A glutamate perched on a helix, just after a pair of lysines, marks this site on the target, electron transfer flavoprotein subunit beta. Beside that helix runs a beta strand. Every structure and binding outcome described here comes from computation, not experiment.

Target sequence: MSQLRVLVGCKRVIDYAVKVRVKPDKTGVVKEGVKHSMNPFDEIALEEAVRLKEKQVASEVIAVSCGPQACQETLRTALAMGADRALHVEVSGSEYEGLLPLGVAKILAALVKKEEANLVVLGKQAIDDDCNQTGQMLAALLDWPQATFASAVSVEGEGLAVTREVDGGLENVRLSLPAVVTADLRLNEPRYATLPNIMV

Starting minibinder, 84 residues: SRIKWVEFTLKVEGGRFHIIVEGYATKKERERILAETADRFFGDEPDLSISVEADSDEEDEMANFTIRFSAPASVLERMLAELN

Co-folded model of the target and the binder:
Amino acid sequence: MSQLRVLVGCKRVIDYAVKVRVKPDKTGVVKEGVKHSMNPFDEIALEEAVRLKEKQVASEVIAVSCGPQACQETLRTALAMGADRALHVEVSGSEYEGLLPLGVAKILAALVKKEEANLVVLGKQAIDDDCNQTGQMLAALLDWPQATFASAVSVEGEGLAVTREVDGGLENVRLSLPAVVTADLRLNEPRYATLPNIMV
Amino acid sequence: SRIKWVEFTLKVEGGRFHIIVEGYATKKERERILAETADRFFGDEPDLSISVEADSDEEDEMANFTIRFSAPASVLERMLAELN
């Protein structure tokens, strides 16, 4: 049984405790006192990857976040939850505002190849913007099978068994590895971060 | 229990591709990280520069450290081009 090297996409979310103010010239809004946190679905994706490591079917969990310097806080949460390494791809200013799902997918694909990952687990949707297609684009770029809305994942033989949440019930599929999986909220219940893993 | 962390930042700035590794680890571990990162991301790139800062050089001490890799931005462009 080959061990998995799991890459998890972790997108920051800024809608918790955010103060929004209209700019004095009324051209837009200013987000002040921003509290950045991980996308809840990405927390679920990360937890599943850590559980695979605890089951000894994965050897490494690598958390990746693309965005401005504030994304480091999201990745530190990922380390505290049990990720082995954190990769921050720093993109700031207008480059971040124009970063589309295809751009994120390209970055993730390059990192997957460089890190020799064989499983990618992503959250089902991004709260701050609509990045629902990142997993689909990533799978296409890598030419890997994918399963979306996963509510159960297990390694079976040289492949992956996934239960998906679909309209009208559940769907069971099998994928060859390497693969991309997008988590549904029912996949697991994420753990709390421990204080030793948070401290720097 | 031991507190260890390692964080990588990848960015392009000033026409160069940077990887900045920050962490808290032993000298052996940060030397392993340096060697692995250089091989994994840069290979035999002739224009790679590396600097290391640590608040201790004692072999058995945990220390805060920063490793900075800098190379031409074309390194990142080649990485992304490998997708097609």

Each design is compared with its parent, the best design up to that point.

## Design 1: position 41

The first substitution is phenylalanine 41 to tyrosine, in the binder's first helix. The starting design has no reliable pose from which to read contacts. In predicted binding, the variant is greatly improved and becomes the parent. Tyr41 rests against target Leu111, Lys114 and Glu115 and hydrogen-bonds to Glu115, so the added hydroxyl probably anchors the helix.

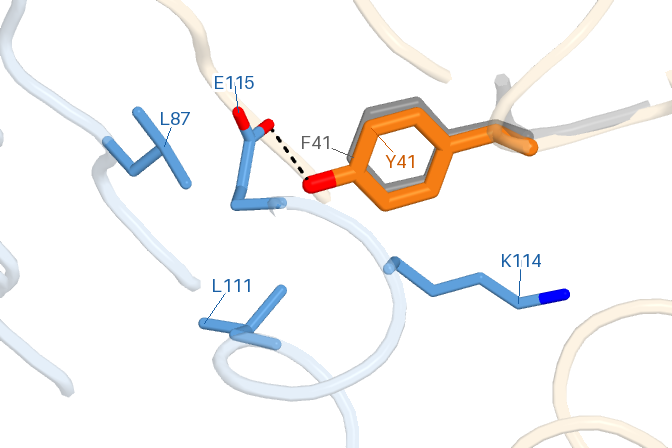
Phenylalanine 41 (gray) to tyrosine (orange), with target Leu111, Lys114 and Glu115 (blue). Only one of the repeated predictions is pictured each time, with dashes for its possible hydrogen bonds; the text goes by what most predictions agree on, which may be fewer bonds.

## Design 2: position 40

Next door comes arginine 40 to tyrosine. Arg40 forms a salt bridge with target Glu115 and hydrogen-bonds to the Lys114 backbone, though it lies near the target's like-charged Arg5 and Arg85. Grafting tyrosine onto the parent greatly loosens its predicted grip. No dependable pose remains, plausibly because the charge pairing is gone.

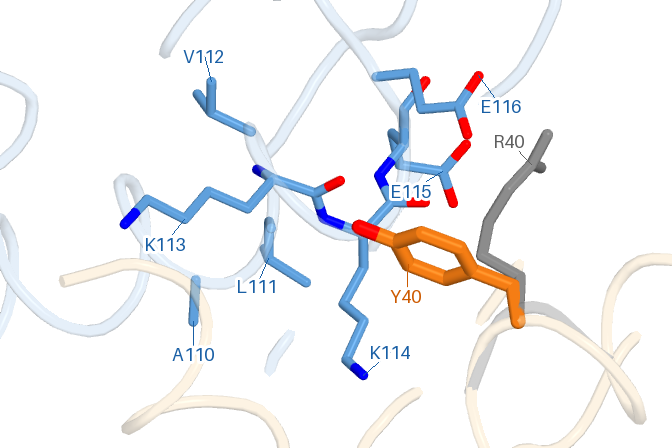
Arginine 40 to tyrosine, laid onto the parent's pose beside target Lys114 and Glu115.

## Design 3: position 10

The binder's first strand takes leucine 10 to tyrosine. Leu10 pairs its backbone with target His88 and Glu90 and touches Val89. Computationally, this design binds less favorably than the parent. Tyr10 keeps those interactions and adds target Leu87 and Leu111, so the contacts do not explain the decline.

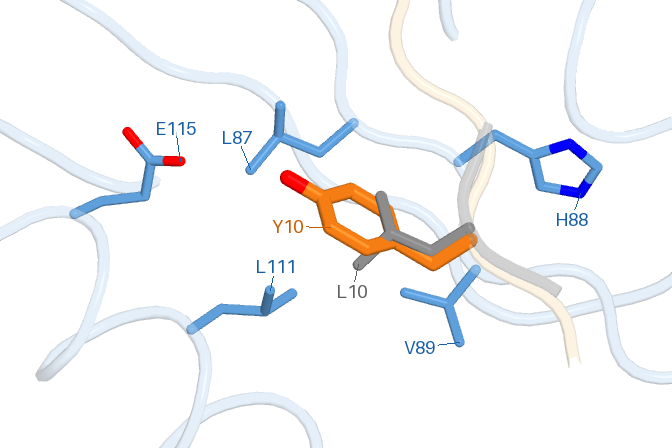
Leucine 10 to tyrosine, with target Leu87, Val89 and Leu111.

## Design 4: positions 10 and 41

Leucine 10 to phenylalanine, beside target Val89, accompanies tyrosine 41 to histidine, at target Glu115. The upshot is much weaker predicted binding. The binder cannot be placed reliably; a bulkier strand residue, the loss of tyrosine's reach, or both may be responsible.

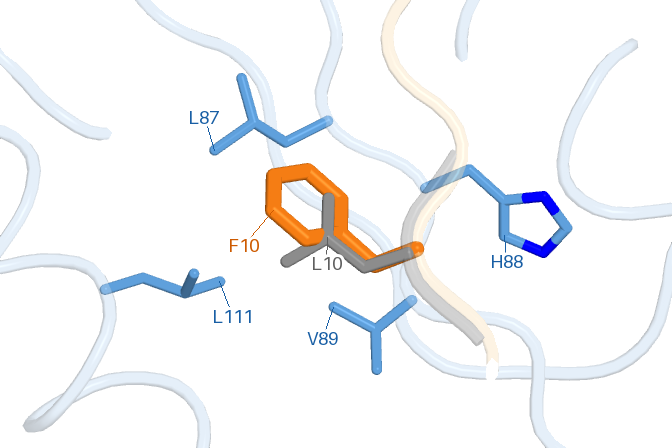
Leucine 10 to phenylalanine, laid onto the parent's pose near target Leu87, Val89 and Leu111.

## Design 5: position 79

Methionine 79 to leucine alters the binder's second helix, where Met79 lies against target Ala110 and Lys114. This substitution is predicted to disfavor binding. Leu79 retains only Lys114, suggesting that the longer, flexible methionine spans this surface better.

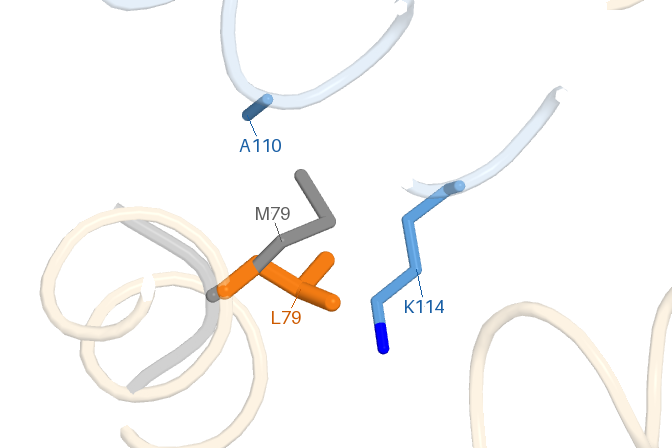
Methionine 79 to leucine, with target Ala110 and Lys114.

## Design 6: position 41

Tyrosine 41 to leucine replaces the ring that meets target Leu111, Lys114 and Glu115. The modelled outcome is a strongly destabilized complex, with no settled pose. Like phenylalanine, leucine offers Glu115 no side-chain hydrogen bond, so hydrophobicity alone seems insufficient.

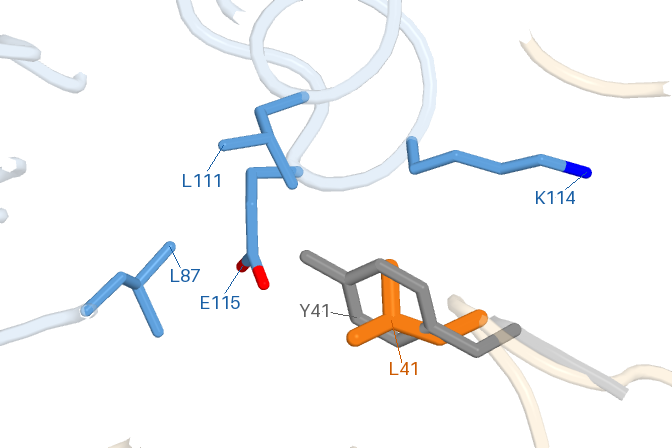
Tyrosine 41 to leucine, with target Leu111, Lys114 and Glu115.

## Design 7: positions 11 and 40

Lysine 11 to tyrosine comes with arginine 40 to leucine. Lys11, on the first strand, touches target Glu90, while Arg40 pairs with target Glu115. Predicted binding is severely impaired, and the pose becomes uncertain. Both substitutions remove a positive charge facing a glutamate; design 2 suggests that losing Arg40 could be enough.

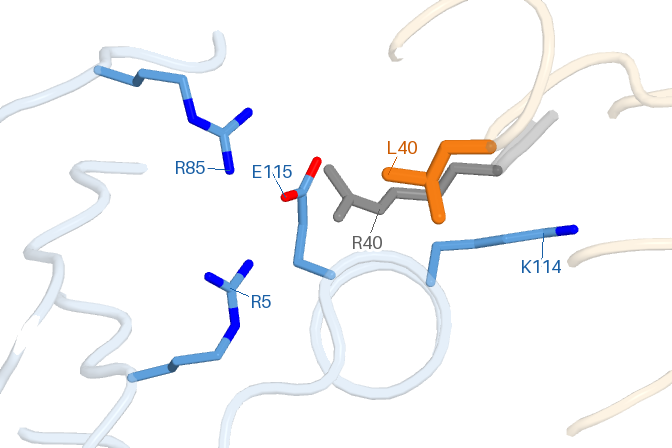
Arginine 40 to leucine, with target Arg5, Arg85, Lys114 and Glu115.

## Design 8: positions 3 and 8

Isoleucine 3 to arginine joins phenylalanine 8 to methionine. Ile3, in a loop, grazes target Asn197; Phe8 contacts target Arg85 and Leu87 and pairs its backbone with Ala86 and His88. Grafting both onto the parent, still design 1, improves its predicted grip, and both carry forward.

Arg3 hydrogen-bonds to the backbone of target Leu79, while Met8 gives up only Arg85. Binder Thr9 gains target His88, as Leu10 loses target Val89 and Arg40 loses target Lys114. The binder may be reseating itself, and neither substitution can take sole credit.

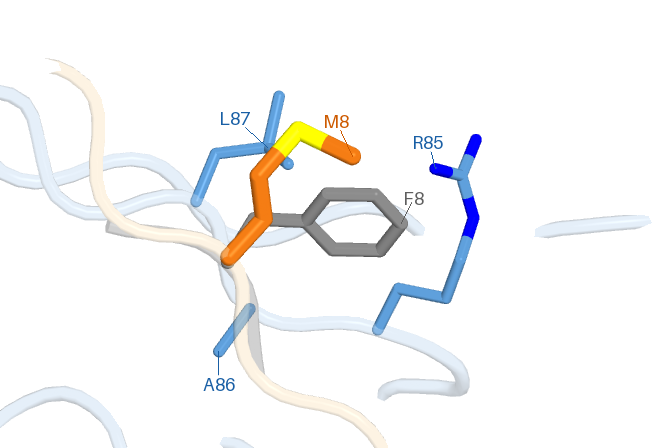
Phenylalanine 8 to methionine, with target Arg85, Ala86 and Leu87.

## Design 9: positions 4 and 9

Here lysine 4 to methionine is paired with threonine 9 to serine. Lys4 brushes target Ile198, and Thr9 leans on target His88. Computationally, the design binds less well than its parent. Met4 finds no lasting contact, and Ser9 trades His88 for a hydrogen bond to target Gln72, which may not repay the lost packing.

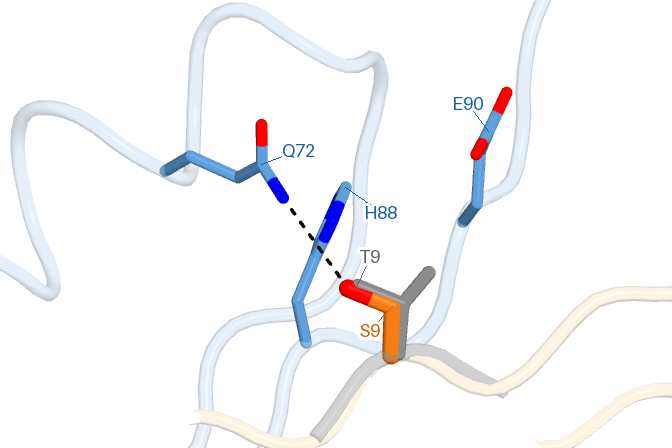
Threonine 9 to serine, with target Gln72, His88 and Glu90.

## Design 10: position 41

Tyrosine 41 to glutamate changes a hydrogen-bond partner of target Glu115. The prediction is far worse binding. No trustworthy pose emerges, probably because the ring's packing is lost and two negative charges would face each other.

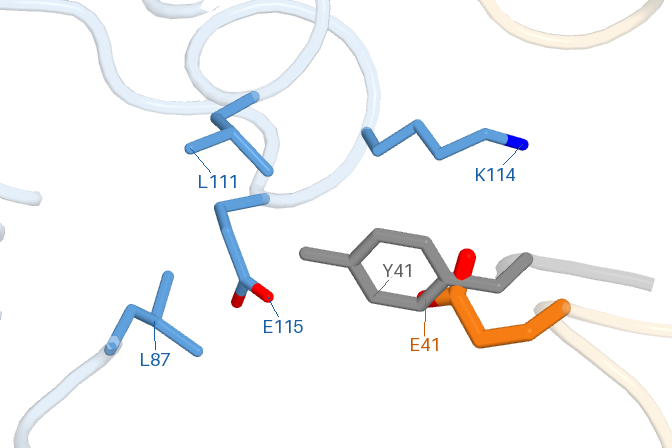
Tyrosine 41 to glutamate, with target Leu111, Lys114 and Glu115.

## Design 11: positions 10 and 11

Leucine 10 to tyrosine and lysine 11 to isoleucine alter neighbors running along target His88 and Glu90. Together they are predicted to disfavor binding strongly, leaving the pose unresolved. Tyr10 alone was less damaging in an earlier parent, so isoleucine probably adds to the cost.

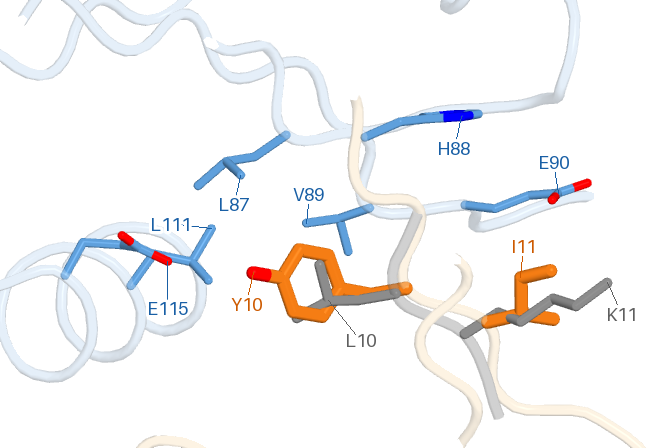
Leucine 10 to tyrosine and lysine 11 to isoleucine, with target His88, Val89 and Glu90.

## Design 12: position 7

Glutamate 7 to methionine replaces a strand residue that forms a salt bridge with target Arg76. The computed outcome is a more stable complex, making this the parent. Met7 nestles against target Gln72, Leu75 and Ala86. Binder Thr9 gains a hydrogen bond to Gln72, while Trp5 loses target Ile198. Nonpolar packing here appears to be worth more than the salt bridge.

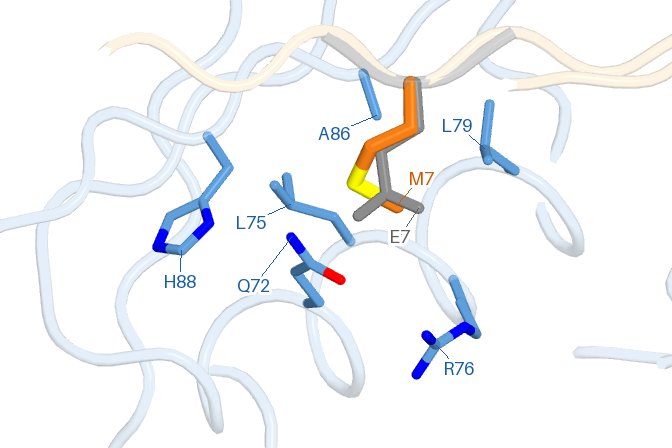
Glutamate 7 to methionine, with target Gln72, Leu75, Arg76 and Ala86.

## Design 13: positions 3 and 6

Arginine 3 to glutamine accompanies valine 6 to glutamate. In this parent Arg3 skims target Asn197, while Val6 touches target Arg85 and pairs its backbone with Ala86. Predicted binding is essentially unchanged, and the parent stays. Glu6 adds a salt bridge to Arg85, binder Arg2 and Trp5 gain target Asn197 and Ile198 respectively, and Gln3 has no steady partner. The cost of stripping water from glutamate may offset the gains.

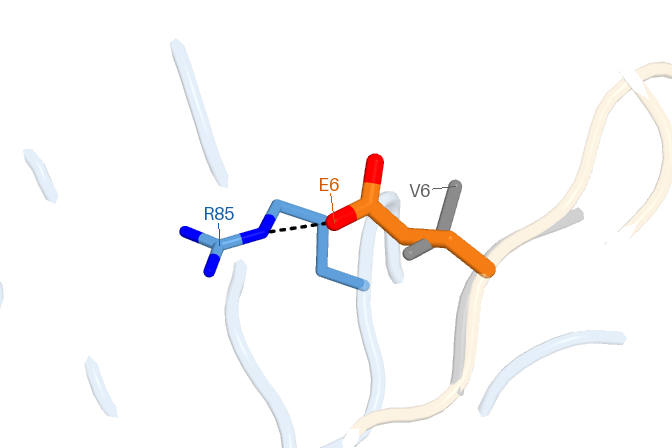
Valine 6 to glutamate, with target Arg85.

## Design 14: positions 76 and 83

Leucine 76 to tyrosine, in the second helix, comes with leucine 83 to valine, in the following loop. Leu76 has no consistent target contact; Leu83 meets target Lys106, Ala109, Ala110 and Lys113. Adding both tightens the predicted grip, giving a new parent.

Tyr76 lightly touches target Val89 and Ile107, Val83 sits against target Ala109, Ala110 and Leu141, and binder Leu80 reaches Ile107. A closer hydrophobic fit is plausible, though the two contributions cannot be separated.

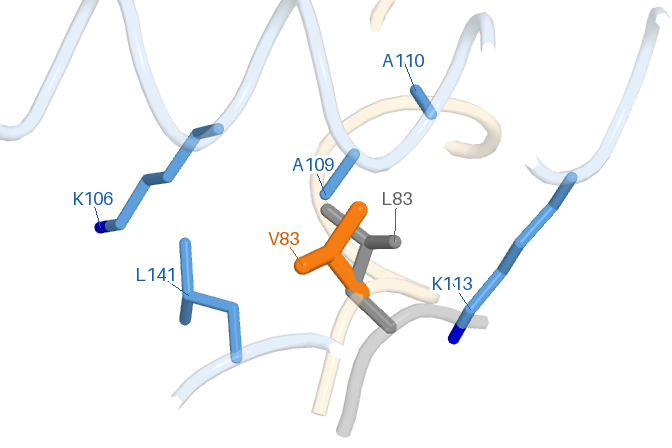
Leucine 83 to valine, with target Ala109, Ala110 and Leu141.

## Design 15: position 41

Tyrosine 41 to threonine puts a different hydroxyl-bearing residue where the ring contacts target Leu111, Lys114 and Glu115. Computed binding is less favorable than the parent's. Thr41 reaches only Lys114, and binder Arg40 loses its bonds to Lys114 and Glu115, although Arg3 regains the backbone of target Leu79. The hydroxyl apparently needs tyrosine's length to reach Glu115.

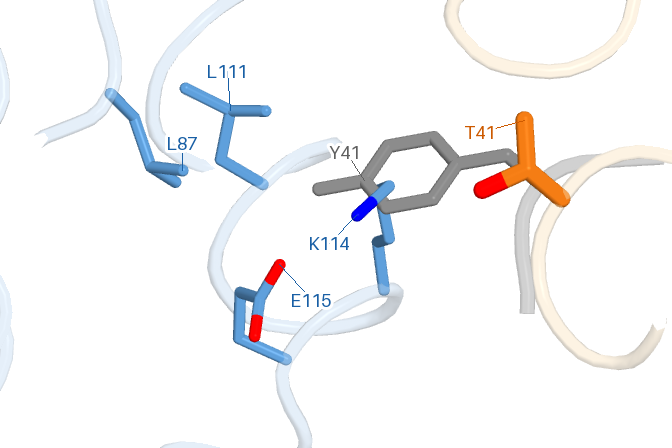
Tyrosine 41 to threonine, with target Leu111, Lys114 and Glu115.

## Design 16: positions 11 and 84

Lysine 11 to tyrosine is combined with asparagine 84 to leucine. Lys11 now forms a salt bridge with target Glu90, and the terminal Asn84 grazes target Leu141. Predicted binding comes out about the same, so the parent stays. Tyr11 only brushes Glu90, while Leu84 settles against target Lys106; loss and gain may cancel.

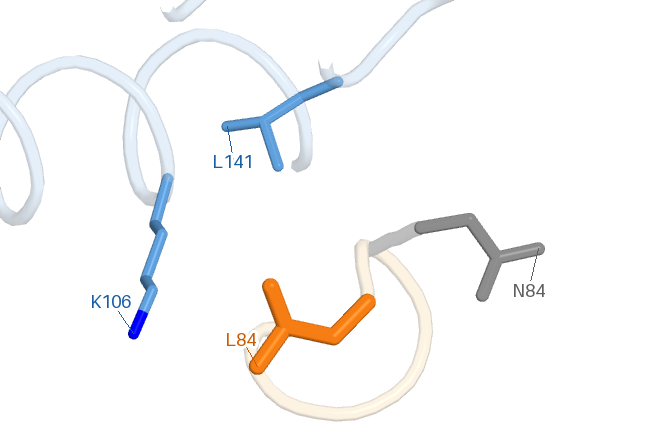
Asparagine 84 to leucine, with target Lys106 and Leu141.

## What the target wants

Design 14 is the best overall, with far better predicted binding than the start. It carries Arg3, Met7, Met8, Tyr41, Tyr76 and Val83.

Final sequence: SRRKWVMMTLKVEGGRFHIIVEGYATKKERERILAETADRYFGDEPDLSISVEADSDEEDEMANFTIRFSAPASVYERMLAEVN

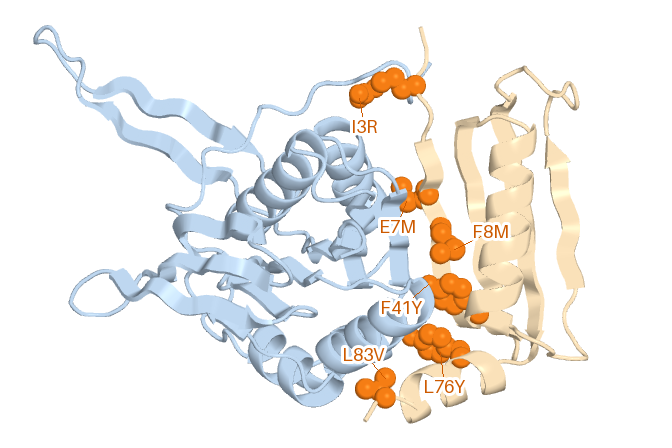
The final complex, with the target pale blue, the binder pale orange and side chains that differ from the start as orange spheres.

The predictions most clearly favor binder Tyr41 and Arg40 at target Glu115: a hydrogen-bonding ring beside a positive charge. They also favor a binder strand whose backbone at positions 6, 8 and 10 pairs with target Ala86, His88 and Glu90, with flexible, nonpolar Met7 reaching target Leu75. Binder Met79, Leu80 and Val83 supply hydrophobic cover around target Ile107, Ala110 and Leu141.

The predictions argue against shortening Tyr41 or removing its hydroxyl, neutralizing Arg40, placing an aromatic ring at position 10, or using leucine at 79. Extra contacts, even salt bridges, do not by themselves ensure better predicted binding.